# Fitting a helical minibinder to a Paenibacillus phage protein

A tyrosine on one of the strands of this Paenibacillus phage protein offers a broad aromatic surface, with aliphatic and charged side chains nearby. The starting design, an 80-residue minibinder, laid its first and third helices across this patch. All structures and binding effects described here came from computation, not from measurement.

Target sequence: MPLIYHFDPEQVRIRETVNEEDVEFELTFLQNESLFSNMREVQKKFEDNDVYTDVLFYLNQDQERQYRIIVRKDFYDDFLLALMKYRIVNKLEWVD

Starting binder: SSSDKIFQALRKLARAQRKLVDAIKAAKFEGKSGKSAEAYLFALKEAFEDLSKELNEEQKEILRELYEKFRKALEKLLSQ

Here is the predicted structure of the unmutated complex.
Amino acid sequence: MPLIYHFDPEQVRIRETVNEEDVEFELTFLQNESLFSNMREVQKKFEDNDVYTDVLFYLNQDQERQYRIIVRKDFYDDFLLALMKYRIVNKLEWVD
Amino acid sequence: SSSDKIFQALRKLARAQRKLVDAIKAAKFEGKSGKSAEAYLFALKEAFEDLSKELNEEQKEILRELYEKFRKALEKLLSQ
């Protein structure tokens, strides 16, 4: 039962690519420094917690304010909840 | 693109780390002798070196930072 997310496309661009073993996200922050700063809190949440990375963050050197993120499928919902907690997304809902 | 190369290298290194961590934990849980600590650490180093071959120097440094974090995590796990 998928969890889906909504966001303000004038504040952030989100692209999602589902792979066999993980999900890739590309988040580009458009002129909202508060949301970009909040993304660092999301990163901190996941990078503080173990001997290997369940969510891997890469701040793209070639494009300003863009994170590329690899999320293990086991942590997909945890990642979306973190995006909601830090206001990167503004609505989560279950789809039948 | 050049950004894609480093991103895929990071992804692949993380997968190698996950497999090594899972193998170490499985050996400890069953009380069996796994590979030597050196063998696990060598496997990670080989993955890092292989993935580095297609990267420029800036990208190699980015991958090296993740590799060092992962190496320290494996050393800690193996010492427990």
């Amino acid at each position: 039962m998928p969890l889906i997310y909504h966001f303000d496309p004038e504040q952030v661009r989100i692209r999602e690519t589902v792979n066999e073993e993980d999900v890739e996200f590309e988040l580009t922050f458009l002129q909202n420094e508060s949301l970009f700063s909040n993304m660092r809190e999301v990163q901190k949440k996941f990078e503080d917690n173990d001997v290997y990375t369940d969510v891997l963050f890469y701040l793209n050197q070639d494009q300003e304010r863009q994170y590329r993120i690899i999320v293990r499928k086991d942590f997909y919902d945890d990642f979306l909840l973190a995006l909601m907690k830090y206001r990167i997304v503004n609505k989560l809902e279950w789809v039948d | 693109s050049s950004s894609d190369k480093i991103f895929q290298a990071l992804r692949k290194l993380a997968r190698a780390q996950r497999k090594l961590v899972d193998a170490i934990k499985a050996a400890k849980f069953e009380g069996k002798s796994g590979k030597s600590a050196e063998a696990y650490l060598f496997a990670l180093k080989e993955a890092f070196e292989d993935l580095s071959k297609e990267l420029n120097e800036e990208q190699k440094e980015i991958l090296r930072e993740l590799y060092e974090k992962f190496r320290k995590a494996l050393e800690k796990l193996l010492s427990q």

Each round mutated the parent, meaning the best design up to that point.

## Around the target's Tyr58

The first round put aspartate in place of the binder's Gln59, a helix 3 residue with no steady target contact. Introduced into the binder, it gave a predicted affinity that was conserved. Asp59 made no lasting contact either, so the new charge probably had nothing to act on. The parent was kept.

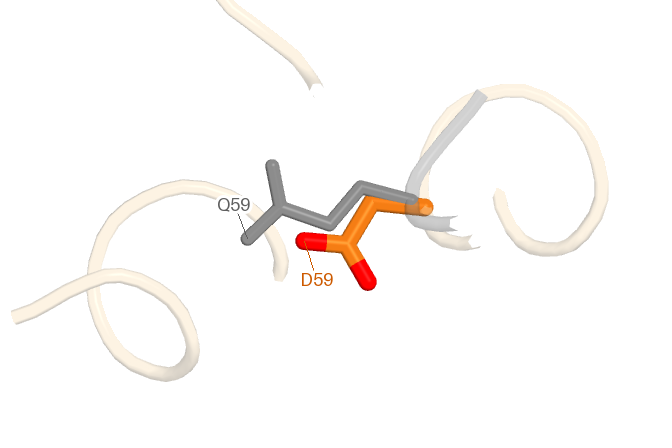
Aspartate in place of Gln59, with the old side chain gray and the new one orange; target residues, blue in these close-ups, were too distant to draw here. Throughout, dashed lines are the polar contacts of just the one model drawn; the text goes by what most predictions agree on, which may be fewer bonds.

Next, helix 1 received glutamate in place of Ser2 and tyrosine in place of Phe7. Ser2 grazed the target's Asp62, while Phe7 lay against its Glu24, Tyr58, Arg68, Ile69 and Ile70. As a variant of the parent, the double mutant was predicted to be an equally effective binder. Glu2 still only brushed Asp62. Tyr7 kept most of the packing and hydrogen-bonded to Glu24, but the binder's Arg15 lost a salt bridge to Glu21. Gains and losses may have cancelled, and neither mutation was retained.

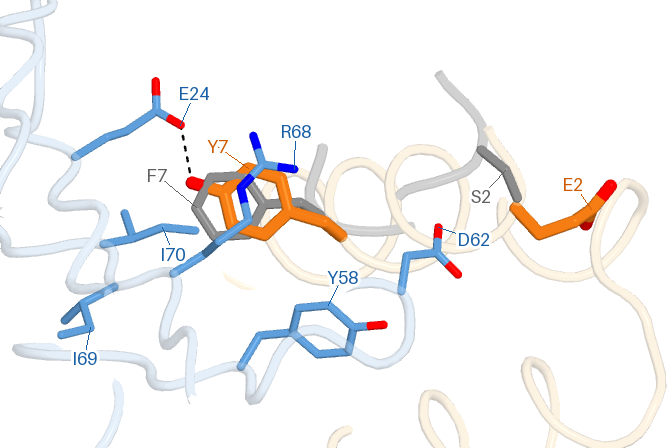
Glutamate at 2 and tyrosine at 7, with the target's Glu24, Tyr58, Asp62, Arg68, Ile69 and Ile70.

Lysine in place of Leu10 came together with serine in place of Ala73. The leucine rested on the target's Tyr58, and the alanine had no steady partner. The pair left the binder a weaker one in the prediction. Lys10 hydrogen-bonded to the target's backbone at Phe57, and Ser73 did so at Asp50 and Val51. Those bonds plausibly failed to repay the lost hydrophobic contact and the cost of stripping water from a lysine, though the two mutations were not separated. Both were dropped.

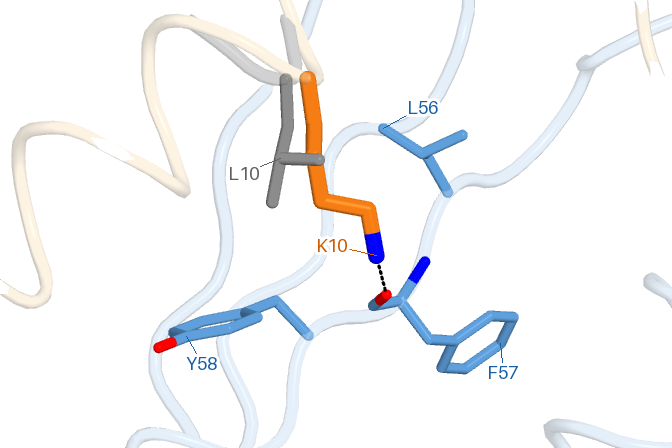
Lysine in place of Leu10, with the target's Leu56, Phe57 and Tyr58.

Tryptophan in place of Phe7 enlarged the ring lying among the target's Tyr58, Arg68 and Ile70. The modelled affinity was conserved. Trp7 kept those neighbours and Ile69 but not Glu24, and the binder's arginines reshuffled their salt bridges. This spot seemed to accept different aromatic rings without rewarding extra size, so Phe7 stayed.

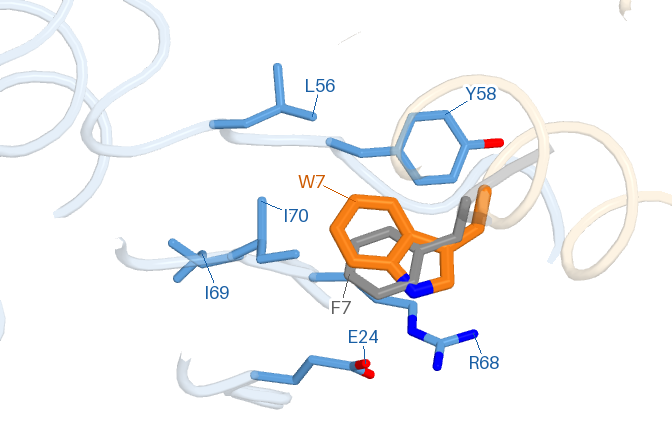
Tryptophan in place of Phe7, with the target's Glu24, Leu56, Tyr58, Arg68, Ile69 and Ile70.

## The rim of the interface

Farther along helix 1, glutamine went in place of Lys25, which had no stable contact with the target. This variant was predicted to bind as well as the parent. Gln25 found no partner either, suggesting that the positive charge had contributed little. The parent stood.

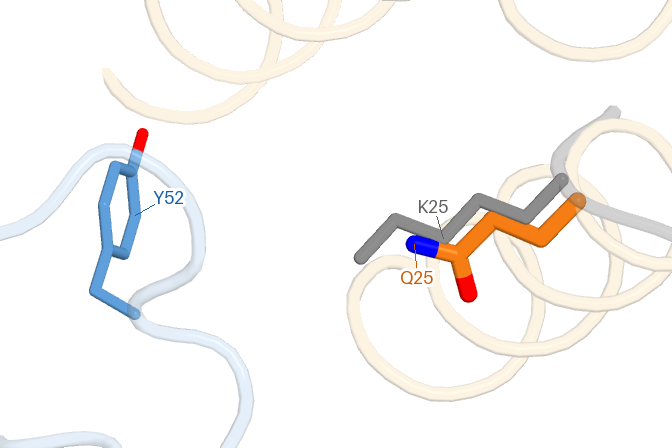
Glutamine in place of Lys25, with the target's Tyr52.

On helix 3, glutamate in place of Ile62 removed a side chain that leaned on the target's Tyr58. It left the binder an equally good one by computation. Glu62 hydrogen-bonded to the target's Gln61 instead, while the binder's Arg11 lost its salt bridge to Glu24. A polar contact could apparently substitute for packing here, perhaps because water can reach this edge. The mutation was not kept.

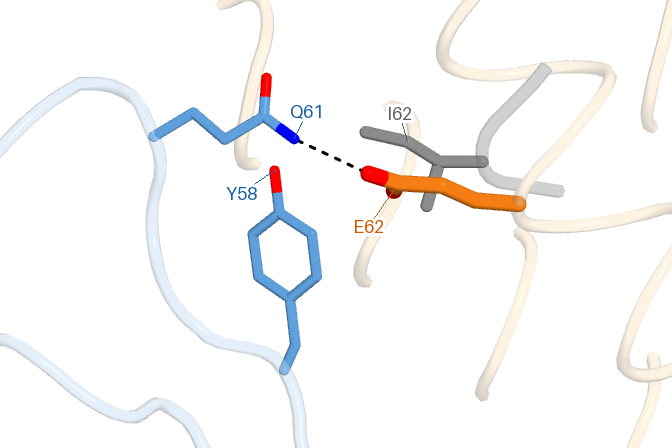
Glutamate in place of Ile62, with the target's Tyr58 and Gln61.

Glutamate in place of Lys25 then reversed the charge of that unengaged binder residue. Predicted affinity was again conserved. Glu25 also stayed clear of the target, so the position appeared indifferent to charge, and the lysine remained.

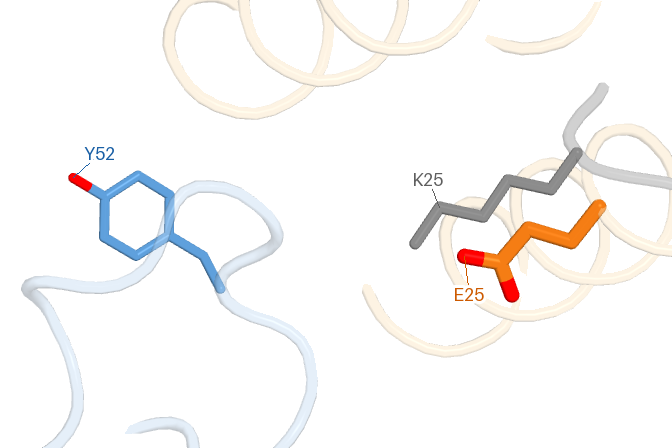
Glutamate in place of Lys25, with the target's Tyr52.

## Helix 1 along the target's strands

The next round combined glutamine in place of Leu10 with isoleucine in place of Arg18. Leu10 touched the target's Tyr58, and Arg18 formed a salt bridge with Asp54 while lying against the like-charged Arg72. The variant was predicted to be a far weaker binder and was discarded. It could not be placed reliably on the target, so there were no new contacts to read. A polar residue at 10 had now appeared in both setbacks, which cast suspicion on it, but the lost salt bridge could also have mattered.

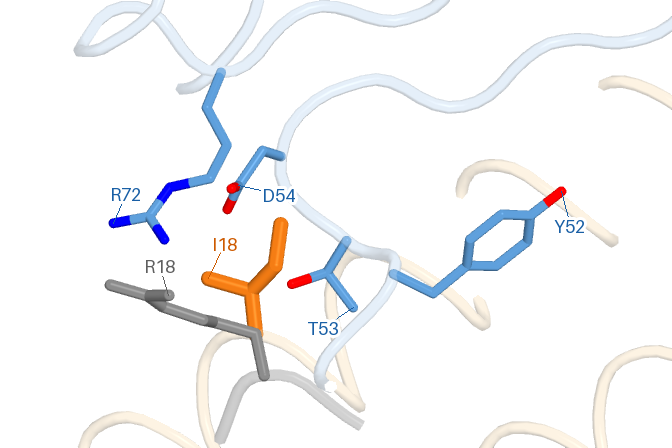
Isoleucine in place of Arg18, with the target's Tyr52, Thr53, Asp54 and Arg72.

Phenylalanine in place of Ala14 put a large ring where a methyl group had just reached the target's Leu56. This left the binder a stronger one in the prediction. Phe14 spread over the target's Thr53, Asp54, Val55, Leu56 and Ile70. It probably filled a largely hydrophobic space that alanine had left empty, and the gain came even though the binder's Arg11 and Arg15 lost salt bridges to Asp22 and Glu21, respectively. This design became the parent.

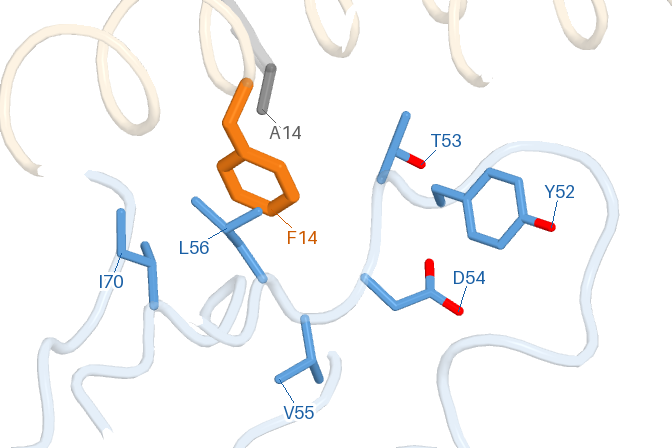
Phenylalanine in place of Ala14, with the target's Tyr52, Thr53, Asp54, Val55, Leu56 and Ile70.

Histidine in place of that Phe14 was then paired with asparagine in place of the binder's Phe70, which sat against the target's Tyr52. Together they gave a computed affinity that was compromised. His14 reached only Thr53 and Leu56, and Asn70 made no steady contact. A smaller, more polar ring likely covered the hydrophobic patch less well, although this round alone could not apportion the loss. Neither mutation went forward.

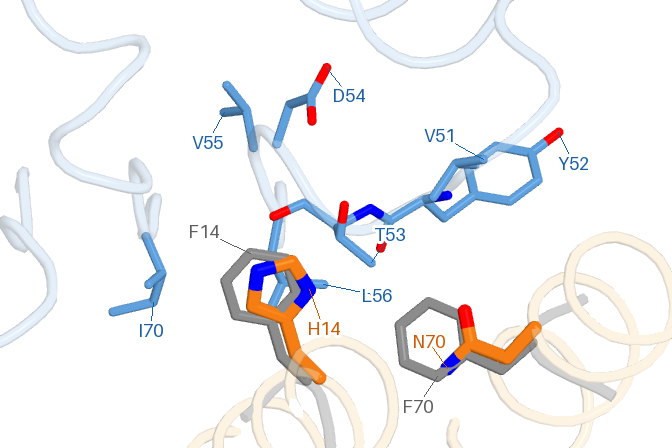
Histidine at 14 and asparagine at 70, with the target's Val51, Tyr52, Thr53, Asp54, Val55, Leu56 and Ile70.

## The flanking loops

Alanine in place of Ser3 came with glutamate in place of Phe70. Ser3 hydrogen-bonded to the target's Asn60 and touched Asp62, while Phe70 met Tyr52. This variant was expected to be as effective a binder as the parent, and was not adopted. Ala3 lost the Asn60 bond but kept its packing and backbone hydrogen bond with Asp62, and Glu70 held on to nothing. The ring at 70 therefore looked dispensable, pointing to His14 as the likelier cause of the previous loss.

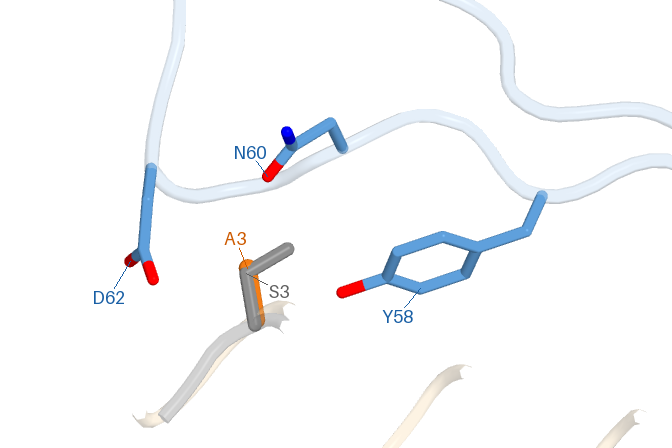
Alanine in place of Ser3, with the target's Tyr58, Asn60 and Asp62.

Then came tyrosine in place of Arg15 and isoleucine in place of Arg18. In this parent, both arginines formed salt bridges with the target's Asp22, and Arg18 also bonded to Glu21 and lay against Arg72. The mutations left the binder a stronger one by prediction, and both were carried into a new parent.

Tyr15 hydrogen-bonded to Asp22, and Ile18 settled against Thr53 and Arg72. The binder's Arg11 regained Asp22, and its Phe14 now reached Arg72. Easing the crowding of positive charges while adding nonpolar contact may explain the gain, though neither mutation can claim it alone. Ile18 had also been in the earlier variant with Gln10, which made glutamine the likelier culprit there, although that parent lacked Phe14.

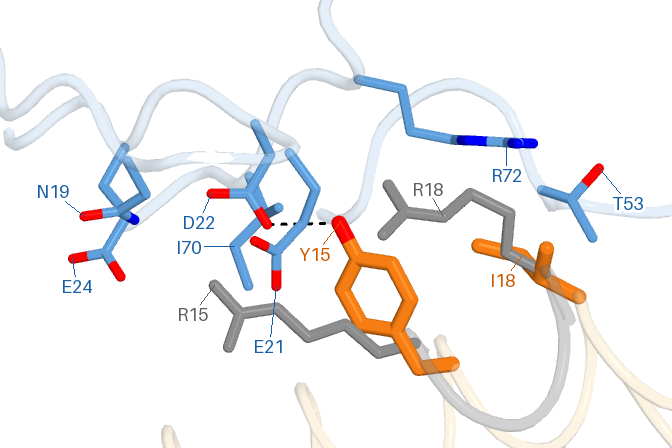
Tyrosine at 15 and isoleucine at 18, with the target's Asn19, Glu21, Asp22, Glu24, Thr53, Ile70 and Arg72.

## Helices 2 and 3

Lysine in place of the binder's Glu58 changed a helix 3 residue that skimmed the target's Gln61. The predicted affinity was conserved. Lys58 lay more fully against Gln61, but the binder's Ser3 lost its hydrogen bonds to that same loop, possibly offsetting the benefit. Glu58 was retained.

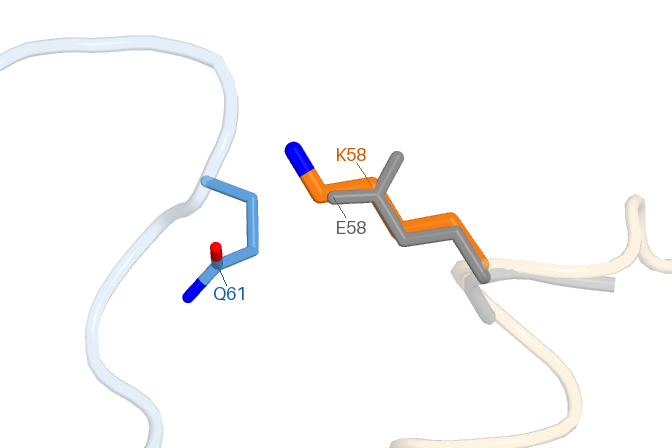
Lysine in place of Glu58, with the target's Gln61.

On helix 2, valine went in place of Ala47, which did not engage the target. The variant was modelled as an equally effective binder. Val47 also stayed out of the interface, and a new contact between the binder's Gln17 and the target's Thr53 brought no evident benefit. The parent was unchanged.

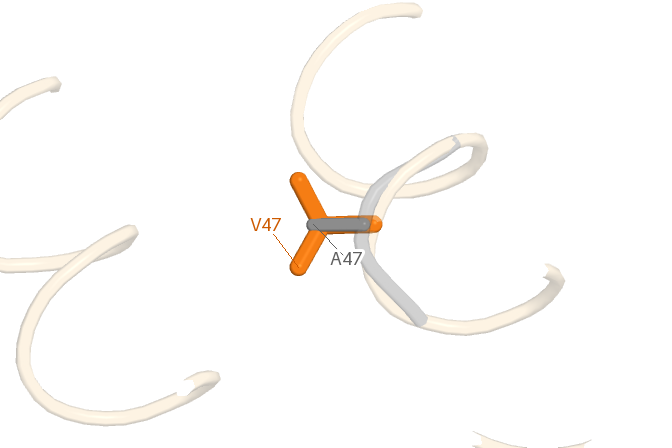
Valine in place of Ala47, with no target residue near enough to draw.

## The middle of helix 1

Aspartate in place of Phe14 exchanged the ring touching the target's Thr53, Val55, Leu56, Ile70 and Arg72 for a short acid. It left the binder far weaker in the prediction. Asp14 hydrogen-bonded to Thr53 and kept packing only with Leu56, while the binder's Lys69 lost its hold on Glu47 and Tyr52. Uncovering a hydrophobic patch and setting a charge against it was the probable cost. Phe14 stayed.

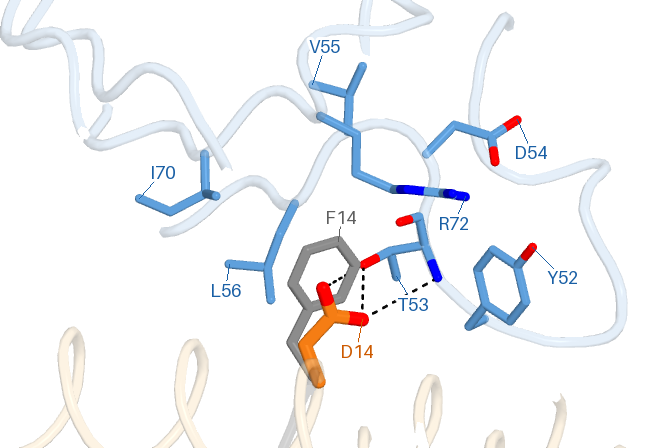
Aspartate in place of Phe14, with the target's Tyr52, Thr53, Asp54, Val55, Leu56, Ile70 and Arg72.

Serine in place of Arg11 removed a binder side chain that formed salt bridges with the target's Asp22 and Glu24 and lay along Ile70. Predicted affinity was severely compromised, and no dependable bound arrangement emerged. Serine is neutral and much shorter, so it presumably could neither pair with the acids nor cover Ile70. The mutation was rejected.

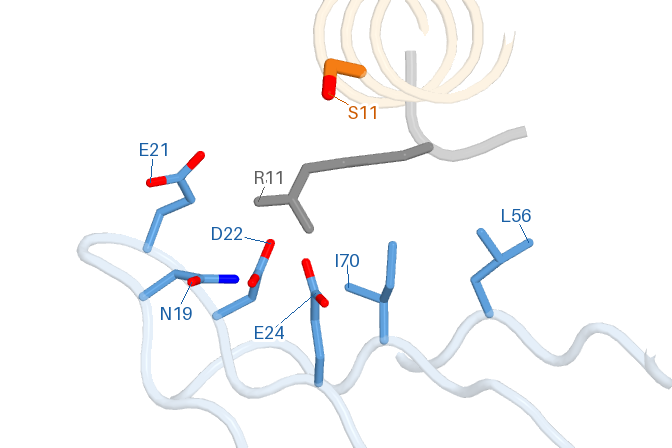
Serine in place of Arg11, laid onto the parent's pose, with the target's Asn19, Glu21, Asp22, Glu24, Leu56 and Ile70.

## What the target wants

The best design carried Phe14, Tyr15 and Ile18. It was predicted to bind far better than the start, with a confidently modelled interface.

Final binder: SSSDKIFQALRKLFYAQIKLVDAIKAAKFEGKSGKSAEAYLFALKEAFEDLSKELNEEQKEILRELYEKFRKALEKLLSQ

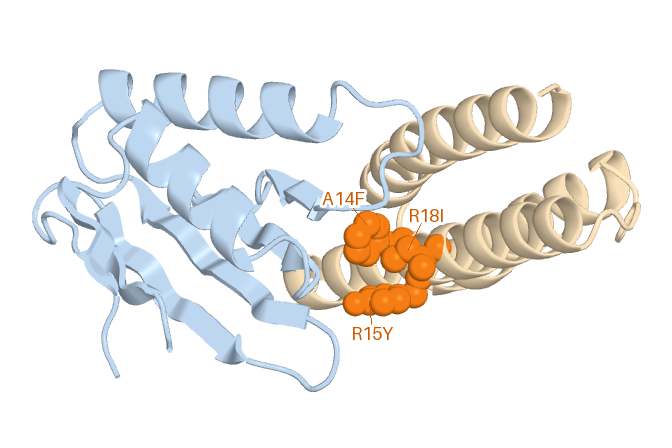
The final complex, with the target pale blue, the binder pale orange and side chains that differ from the start as orange spheres.

The predictions favored an interface carried mainly by helix 1. The clearest preferences were for a large hydrophobic ring at binder position 14, covering the target's Val55, Leu56 and Ile70, and for arginine at 11, reaching Asp22 and Glu24. Beside the target's Tyr58, all three aromatics tried at 7 served about equally, and leucine looked preferable at 10, although that position was never mutated alone. With Phe14 present, tyrosine at 15 and isoleucine at 18 were favored as a pair over two arginines.

Binder positions 2, 3, 25, 47, 58, 59, 62 and 70 accepted at least one substitution with little predicted effect. The changes to avoid were polar or charged residues at 14, and probably at 10, and a short neutral residue at 11. New hydrogen bonds did not appear to make up for lost hydrophobic packing in the middle of this site.